The starting design is a 94-residue minibinder, modelled against a fluoroacetyl-CoA-specific thioesterase-like domain-containing protein from Actinomycetota.

Target: MTITVGLKASIDLTVSENDTAIALRSGEVPVLGTPRLASLFEEASVAAISNHLESGYTSVGMRIHLDHFAPSGVGTTITATAEVQEVDGRRITFRAQAKCIDNCNTNETVIGSAIIIRVLVDTERFLQRVD

Starting design: QAALRKPKTPEEAFRFFLALLNDPEFRKEFKRAGAEVDANPELSNEKFSFDSGGPLLTFDDMAALAKELFGAKDFASHEEFVDFAIEVVDEENQ

Co-folded model of the target and the binder:
């Protein structure tokens, strides 16, 4: 299996009270917390490459540059899409964007974007060291 | 079991990160990241999730935790912090 530029996936999230800045202790407003948006982008990046990993390998998140443009209230549905933009050895770079697709609170449909770096690691060796 | 637990605090997230430095591919890429941030300080605002599901950390967050947990002094560069973190991991492994 080979990871190539252009691989992509989308993950939907309907914002719940557990996803808010209040619940995540990242703010005092009942809207989608930035840490949850970050994890949503990482979920999409994992999904983009999960079926293309070599046997015995997985990816781990290393770095994220995140822009969170617009608030999303409880009940808003967001789609995050991540696409492989660069492959440099074991380093995989993704470009990601989140869009509101239902119950949107603003005129803006794009609510965030990210650049994500994930690193391919040997699964067995990695799990031995993390534990 | 421990690898599956979500860190709840910045300290737990940092210790999760240190465990990742045992992997040679992750270590290599993190050393590269330190050099990249030293060359372009705007990258210092980037955050590291480590797939932990827990708190996001910047380089500065991790440096502050290294001072608190291991008695480290101020680092002159991001590369110096990365070298320190690797030394901590290597010493724990003998």
């Amino acid at each position: 299996m080979t990871i190539t530029v252009g691989l992509k996936a989308s993950i939907d999230l309907t914002v719940s009270e557990n996803d808010t800045a209040i619940a995540l202790r990242s703010g005092e407003v009942p809207v989608l917390g930035t840490p949850r948006l970050a994890s949503l982008f990482e979920e999409a990046s994992v999904a983009a490459i999960s079926n293309h990993l070599e046997s015995g390998y997985t990816s781990v998140g290393m770095r994220i540059h995140l822009d969170h443009f617009a608030p999303s209230g409880v009940g808003t549905t967001i789609t995050a899409t991540a696409e492989v933009q660069e492959v440099d050895g074991r380093r995989i770079t993704f470009r990601a964007q989140a869009k509101c697709i239902d119950n949107c609170n603003t005129n803006e449909t794009v609510i965030g974007s990210a650049i994500i770096i994930r690193v391919l690691v040997d699964t067995e060796r990695f799990l031995q060291r993390v534990d | 079991q421990a690898a599956l637990r979500k860190p709840k605090t910045p300290e737990e997230a940092f210790r999760f990160f240190l465990a990742l430095l045992n992997d040679p591919e992750f270590r290599k890429e993190f050393k590269r990241a330190g050099a990249e941030v030293d060359a372009n300080p705007e990258l210092s605002n980037e955050k590291f999730s480590f797939d932990s599901g827990g708190p996001l950390l910047t380089f500065d967050d991790m440096a502050a935790l290294a001072k608190e947990l291991f008695g480290a002094k101020d680092f002159a560069s991001h590369e110096e912090f990365v070298d320190f973190a690797i030394e901590v991991v290597d010493e724990e492994n003998q």

The binder's second helix lies across a target sheet, with Phe26 against the target's Val60, Met62 and Val119. Binder Lys47, in a short strand, pairs its backbone with the target's Ile64. All structures and binding outcomes here are computed, not measured.

## Variant 1

Would Leu20Tyr/Phe26Ser make the binder better?

Result: Probably not; predicted binding is worse. Binder Leu20 originally rests against the target's Phe126, and Phe26 covers a hydrophobic patch that serine is too small and polar to fill. That may explain the loss, but the variant cannot be placed reliably, so its contacts are unknown.

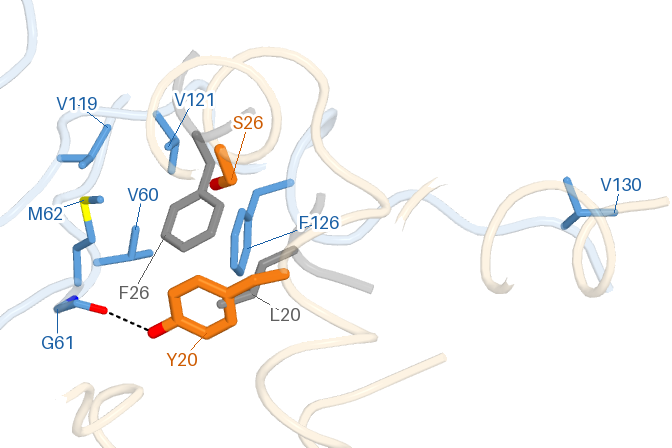
Phe26Ser and Leu20Tyr near target Val60, Met62, Val119 and Phe126, with old side chains gray, new ones orange and target residues blue. The close-ups each come from a single predicted structure, whose polar contacts are dashed; the text goes by what most predictions agree on, which may be fewer bonds.

## Variant 2

Is Arg32Met/Glu36Asp predicted to bind more tightly or more loosely than the parent sequence?

Result: More loosely. On the second helix, methionine gives up Arg32's salt bridge to the target's Asp88. The shorter Asp36 still pairs with the target's Arg63 but no longer with Arg91. Either lost charge pairing could matter.

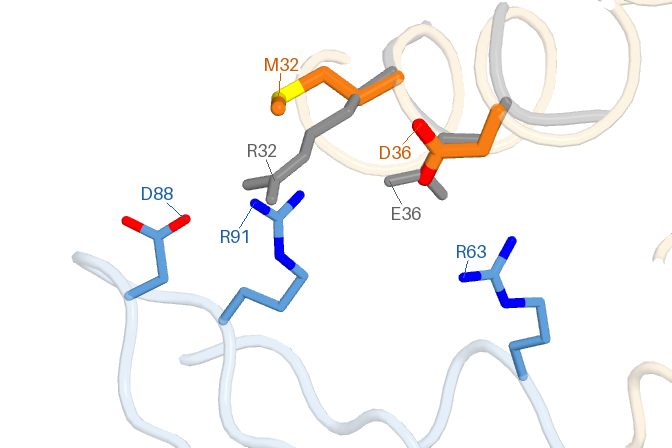
Arg32Met and Glu36Asp with target Arg63, Asp88 and Arg91.

## Variant 3

Following Ala33Ser/Lys47Tyr, how does the binder compare with the parent sequence?

Result: It is predicted to bind far better, and becomes the parent sequence. Where Ala33 only brushes the target, serine's hydroxyl hydrogen-bonds to the target's Arg63. Tyr47 preserves the strand pairing and adds contact with the target's hydrophobic Leu66. Both additions plausibly help, though their shares cannot be separated.

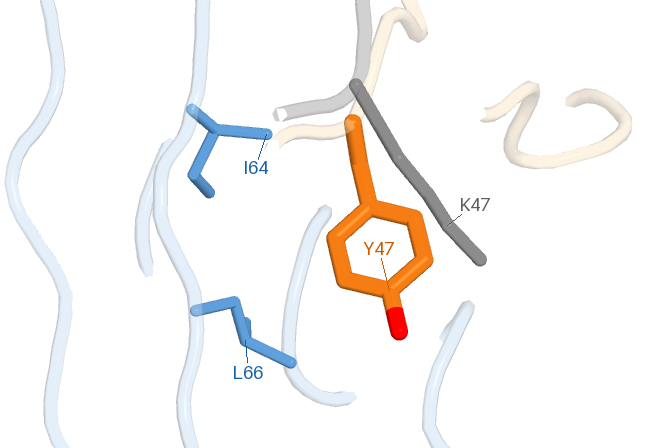
Lys47Tyr beside target Ile64 and Leu66.

## Variant 4

With Gln1Met/Ser33Asp/His78Lys, would the binder hold the target more firmly?

Result: No, less firmly, by prediction. Asp33 trades serine's hydrogen bond for salt bridges to the target's Arg63 and Arg91. Met1 loses the binder tip's contact with target Asp131, and Lys78 loses histidine's faint touch on Arg63. Added salt bridges evidently do not guarantee a better design.

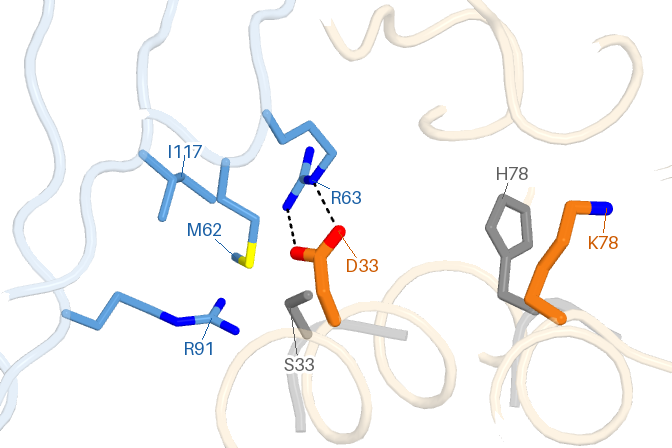
Ser33Asp and His78Lys with target Met62, Arg63 and Arg91.

## Variant 5

Would Glu25Gly/Glu46Asp/Ser52Leu bind less well than the parent sequence?

Result: No, it is expected to bind better, and all three swaps carry forward. In the loop before the binder's strand, Asp46 keeps the salt bridge to target Arg63 and adds a hydrogen bond to His65. Leu52 leans against the target's Glu42 and Glu43, where serine had no lasting contact, while Gly25 largely withdraws from target Arg90. The whole binder also shifts, which blurs the credit.

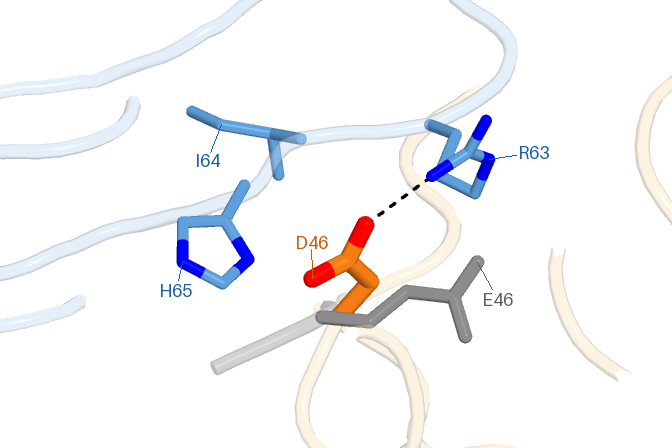
Glu46Asp beside target Arg63, Ile64 and His65.

## Variant 6

Would Tyr47Val/Leu52Ser improve the binder?

Result: Probably not; it looks worse in the model. Val47 retains the backbone pairing but loses tyrosine's side-chain contacts with the target's Ile64 and Leu66. Ser52 lets go of the target's Glu42 and Glu43. Both smaller residues cover less surface, a likely cause.

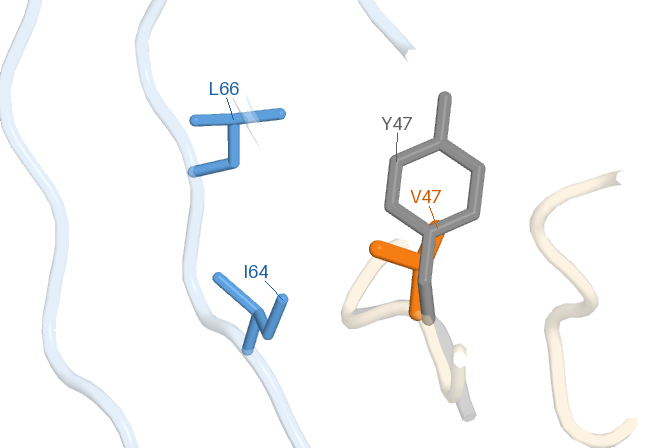
Tyr47Val beside target Ile64 and Leu66.

## Variant 7

Relative to the parent sequence, is Asp51Ile/Glu87Arg a tighter or a looser binder?

Result: Tighter, as computed, and it becomes the parent sequence. Binder Asp51 grazes the target's Glu42, so replacing it may relieve repulsion between acids. However, neither Ile51 in its loop nor Arg87 on the fourth helix makes a lasting target contact, so the reason remains uncertain.

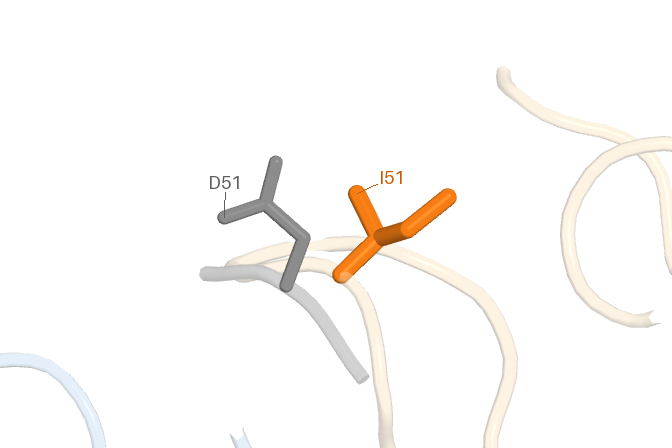
Asp51Ile, with no target residue close enough to be drawn.

## Variant 8

After Asp46Glu/Tyr47Trp, how does binding compare with the parent sequence?

Result: It is predicted to be far worse. The longer Glu46 keeps the salt bridge to target Arg63 but loses the hydrogen bond to His65. Trp47 keeps the strand pairing but leaves target Leu66. Even conservative swaps seem able to spoil the fit here.

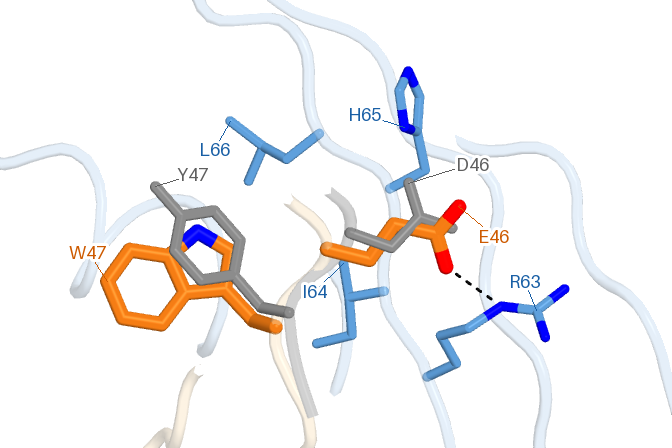
Asp46Glu and Tyr47Trp with target Arg63, Ile64, His65 and Leu66.

## Variant 9

Would Arg32Lys/Asp46Lys give a firmer hold on the target?

Result: No, the modelled hold is much weaker. Lys32 still pairs with target Asp88, though it no longer rests against Arg91. Lys46 loses aspartate's bonds to the target's Arg63 and His65. Putting a positive charge where an acid met arginine is probably the costlier change.

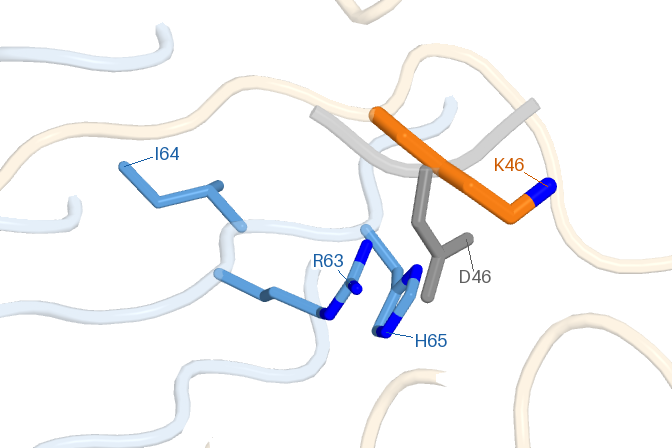
Asp46Lys near target Arg63, Ile64 and His65.

## Variant 10

Would Asp23Glu/Phe59Tyr bind less well than the parent sequence?

Result: Yes, far less well, according to the prediction. In the loop before the second helix, Glu23 meets the target's Arg90, Val121 and Asp122 backbone just as aspartate does. Binder position 59 stays clear of the target with either ring. The contacts do not explain this drop.

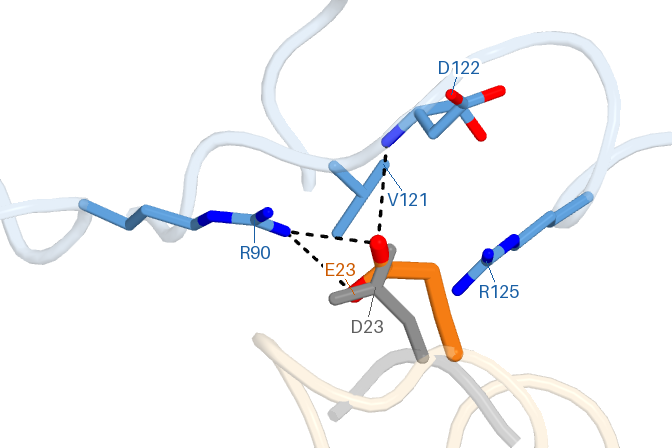
Asp23Glu with target Arg90, Val121, Asp122 and Arg125.

## Variant 11

Would Phe16Trp/Phe26Ile/Phe50Trp make a better binder?

Result: Probably not; predicted binding is far worse. Trp16, on the first helix, adds target Val130 to its contact with Phe126. Ile26 keeps the target's Val119 and Val121 but loses Val60 and Met62. Trp50 also leaves Met62, forming a backbone hydrogen bond with target Gly61. Uncovering that methionine may outweigh the gains.

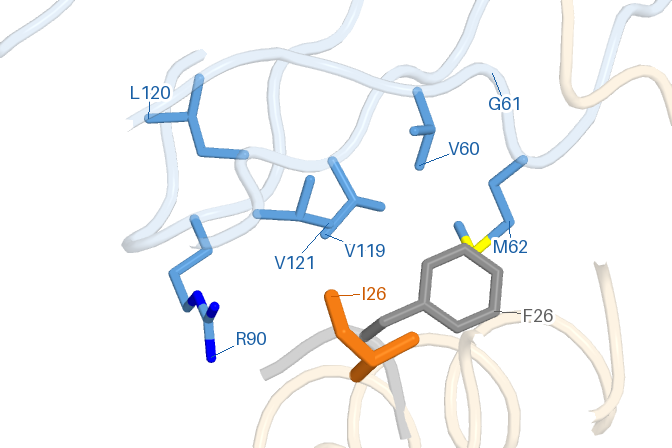
Phe26Ile near target Val60, Met62, Val119 and Val121.

## Variant 12

Is Ala39Lys/His78Gln expected to be tighter or looser than the parent sequence?

Result: Looser. Binder position 39 makes no lasting target contact before or after, while Gln78, on the fourth helix, gains a hydrogen bond to target Arg63. Elsewhere, binder Asp23 loses its bond to the target's Asp122 backbone, but the contacts offer no clear explanation.

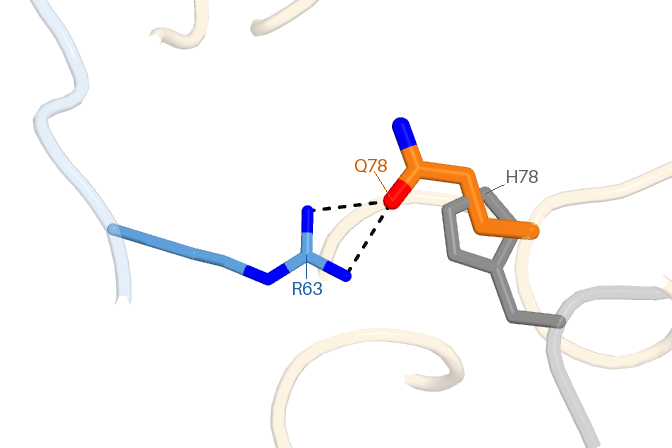
His78Gln beside target Arg63.

## Variant 13

How does Gly25Glu/Glu36Ala compare with the parent sequence?

Result: Its computed binding is worse. Glu25 returns to the target's Arg90, while binder Asp23 loses its salt bridge to that arginine. Ala36 has neither the charge nor the reach for the target's Arg63 and Arg91. As with aspartate at position 36, lost charge pairing is a plausible cost.

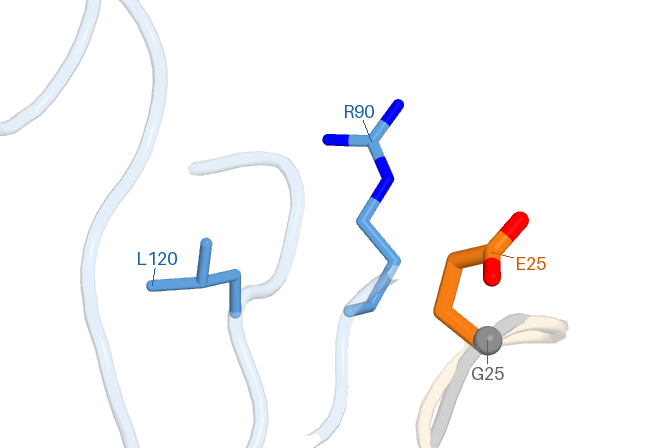
Gly25Glu near target Arg90 and Leu120.

## Variant 14

With Asn22Leu/Pro24Ala/Phe50Tyr, would the binder grip more firmly?

Result: No, the predicted grip is far weaker. Leu22 touches target Arg129 as asparagine does, but Ala24 loses proline's contact with Arg125. Like tryptophan, Tyr50 trades contact with target Met62 for a backbone bond to Gly61. The repetition suggests a poor exchange, though neither swap is tested alone.

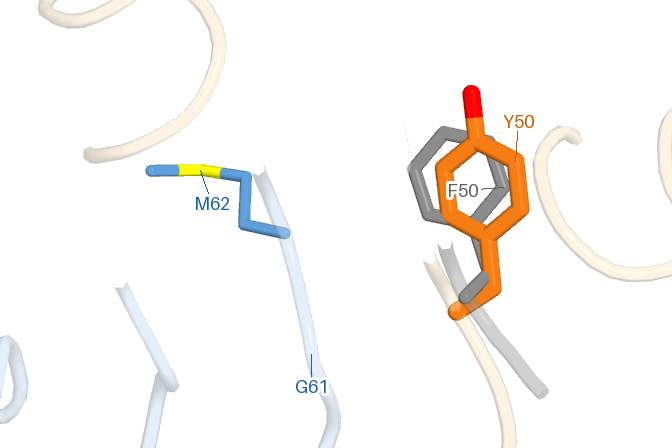
Phe50Tyr beside target Gly61 and Met62.

## Variant 15

Would Arg32Asp/Tyr47Trp bind less well than the parent sequence?

Result: Yes, less well in the model. Asp32 loses arginine's contacts with the target's Asp88 and Arg91, and its charge is ill-suited to the former. Trp47 again leaves target Leu66, this time settling against Thr34, Pro35 and Ala38. That new packing apparently fails to offset the losses.

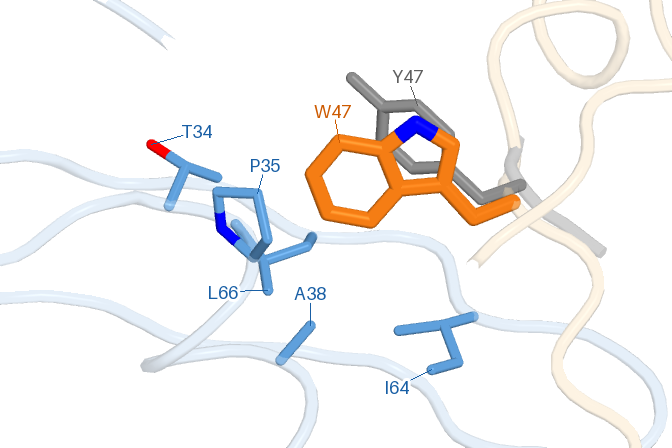
Tyr47Trp with target Thr34, Pro35, Ala38, Ile64 and Leu66.

## Variant 16

Would Val37Glu/Leu43Asp make the binder better?

Result: Probably not; the prediction is worse. Glu37 adds a salt bridge to target Arg63, which valine simply touches, but neighbouring binder Glu36 loses its own. Asp43 drops leucine's light contact with the target's Arg63 and His65. The acids may be competing for one arginine.

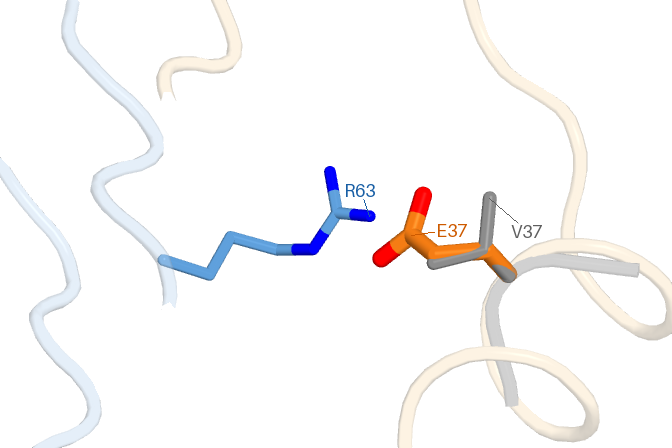
Val37Glu beside target Arg63.

## What the target wants

The best design is variant 7, which carries Glu25Gly/Ala33Ser/Glu46Asp/Lys47Tyr/Asp51Ile/Ser52Leu/Glu87Arg. Its interface is confidently modelled, and it is predicted to bind far better than the start.

Final design: QAALRKPKTPEEAFRFFLALLNDPGFRKEFKRSGAEVDANPELSNDYFSFILGGPLLTFDDMAALAKELFGAKDFASHEEFVDFAIRVVDEENQ

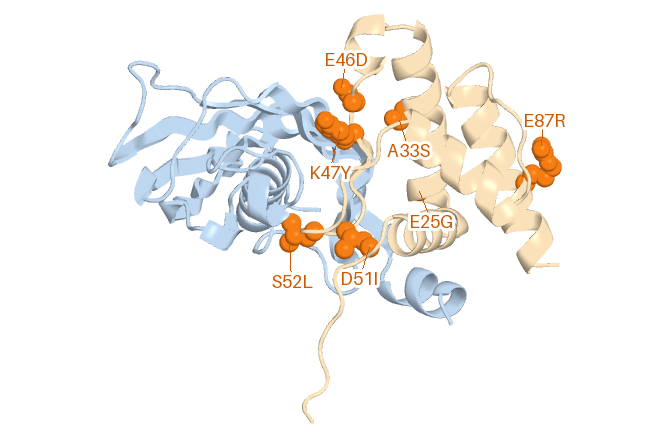
The whole final complex, target pale blue and binder pale orange, with side chains that differ from the start as orange spheres.

Because the swaps come in groups, preferences at single positions are inferences. The predictions favor hydrophobic cover of the target's sheet around Met62, supplied by binder Phe26, Phe30 and Phe50, with Phe16 and Leu20 against target Phe126. They favor Tyr47 pairing with the target's strand while reaching Leu66, and Leu52 against the helix bearing the target's Glu42.

Among polar binder residues, they favor a short acid at 46 for target Arg63 and His65, a small hydroxyl at 33 for Arg63, a long acid at 36 for Arg63 and Arg91, and arginine at 32 for Asp88. Asp23 is best retained beside target Arg90.

They disfavor shrinking Phe26, enlarging Phe50, replacing Tyr47, reversing the charge at 32 or 46, and crowding more acids around the target's Arg63.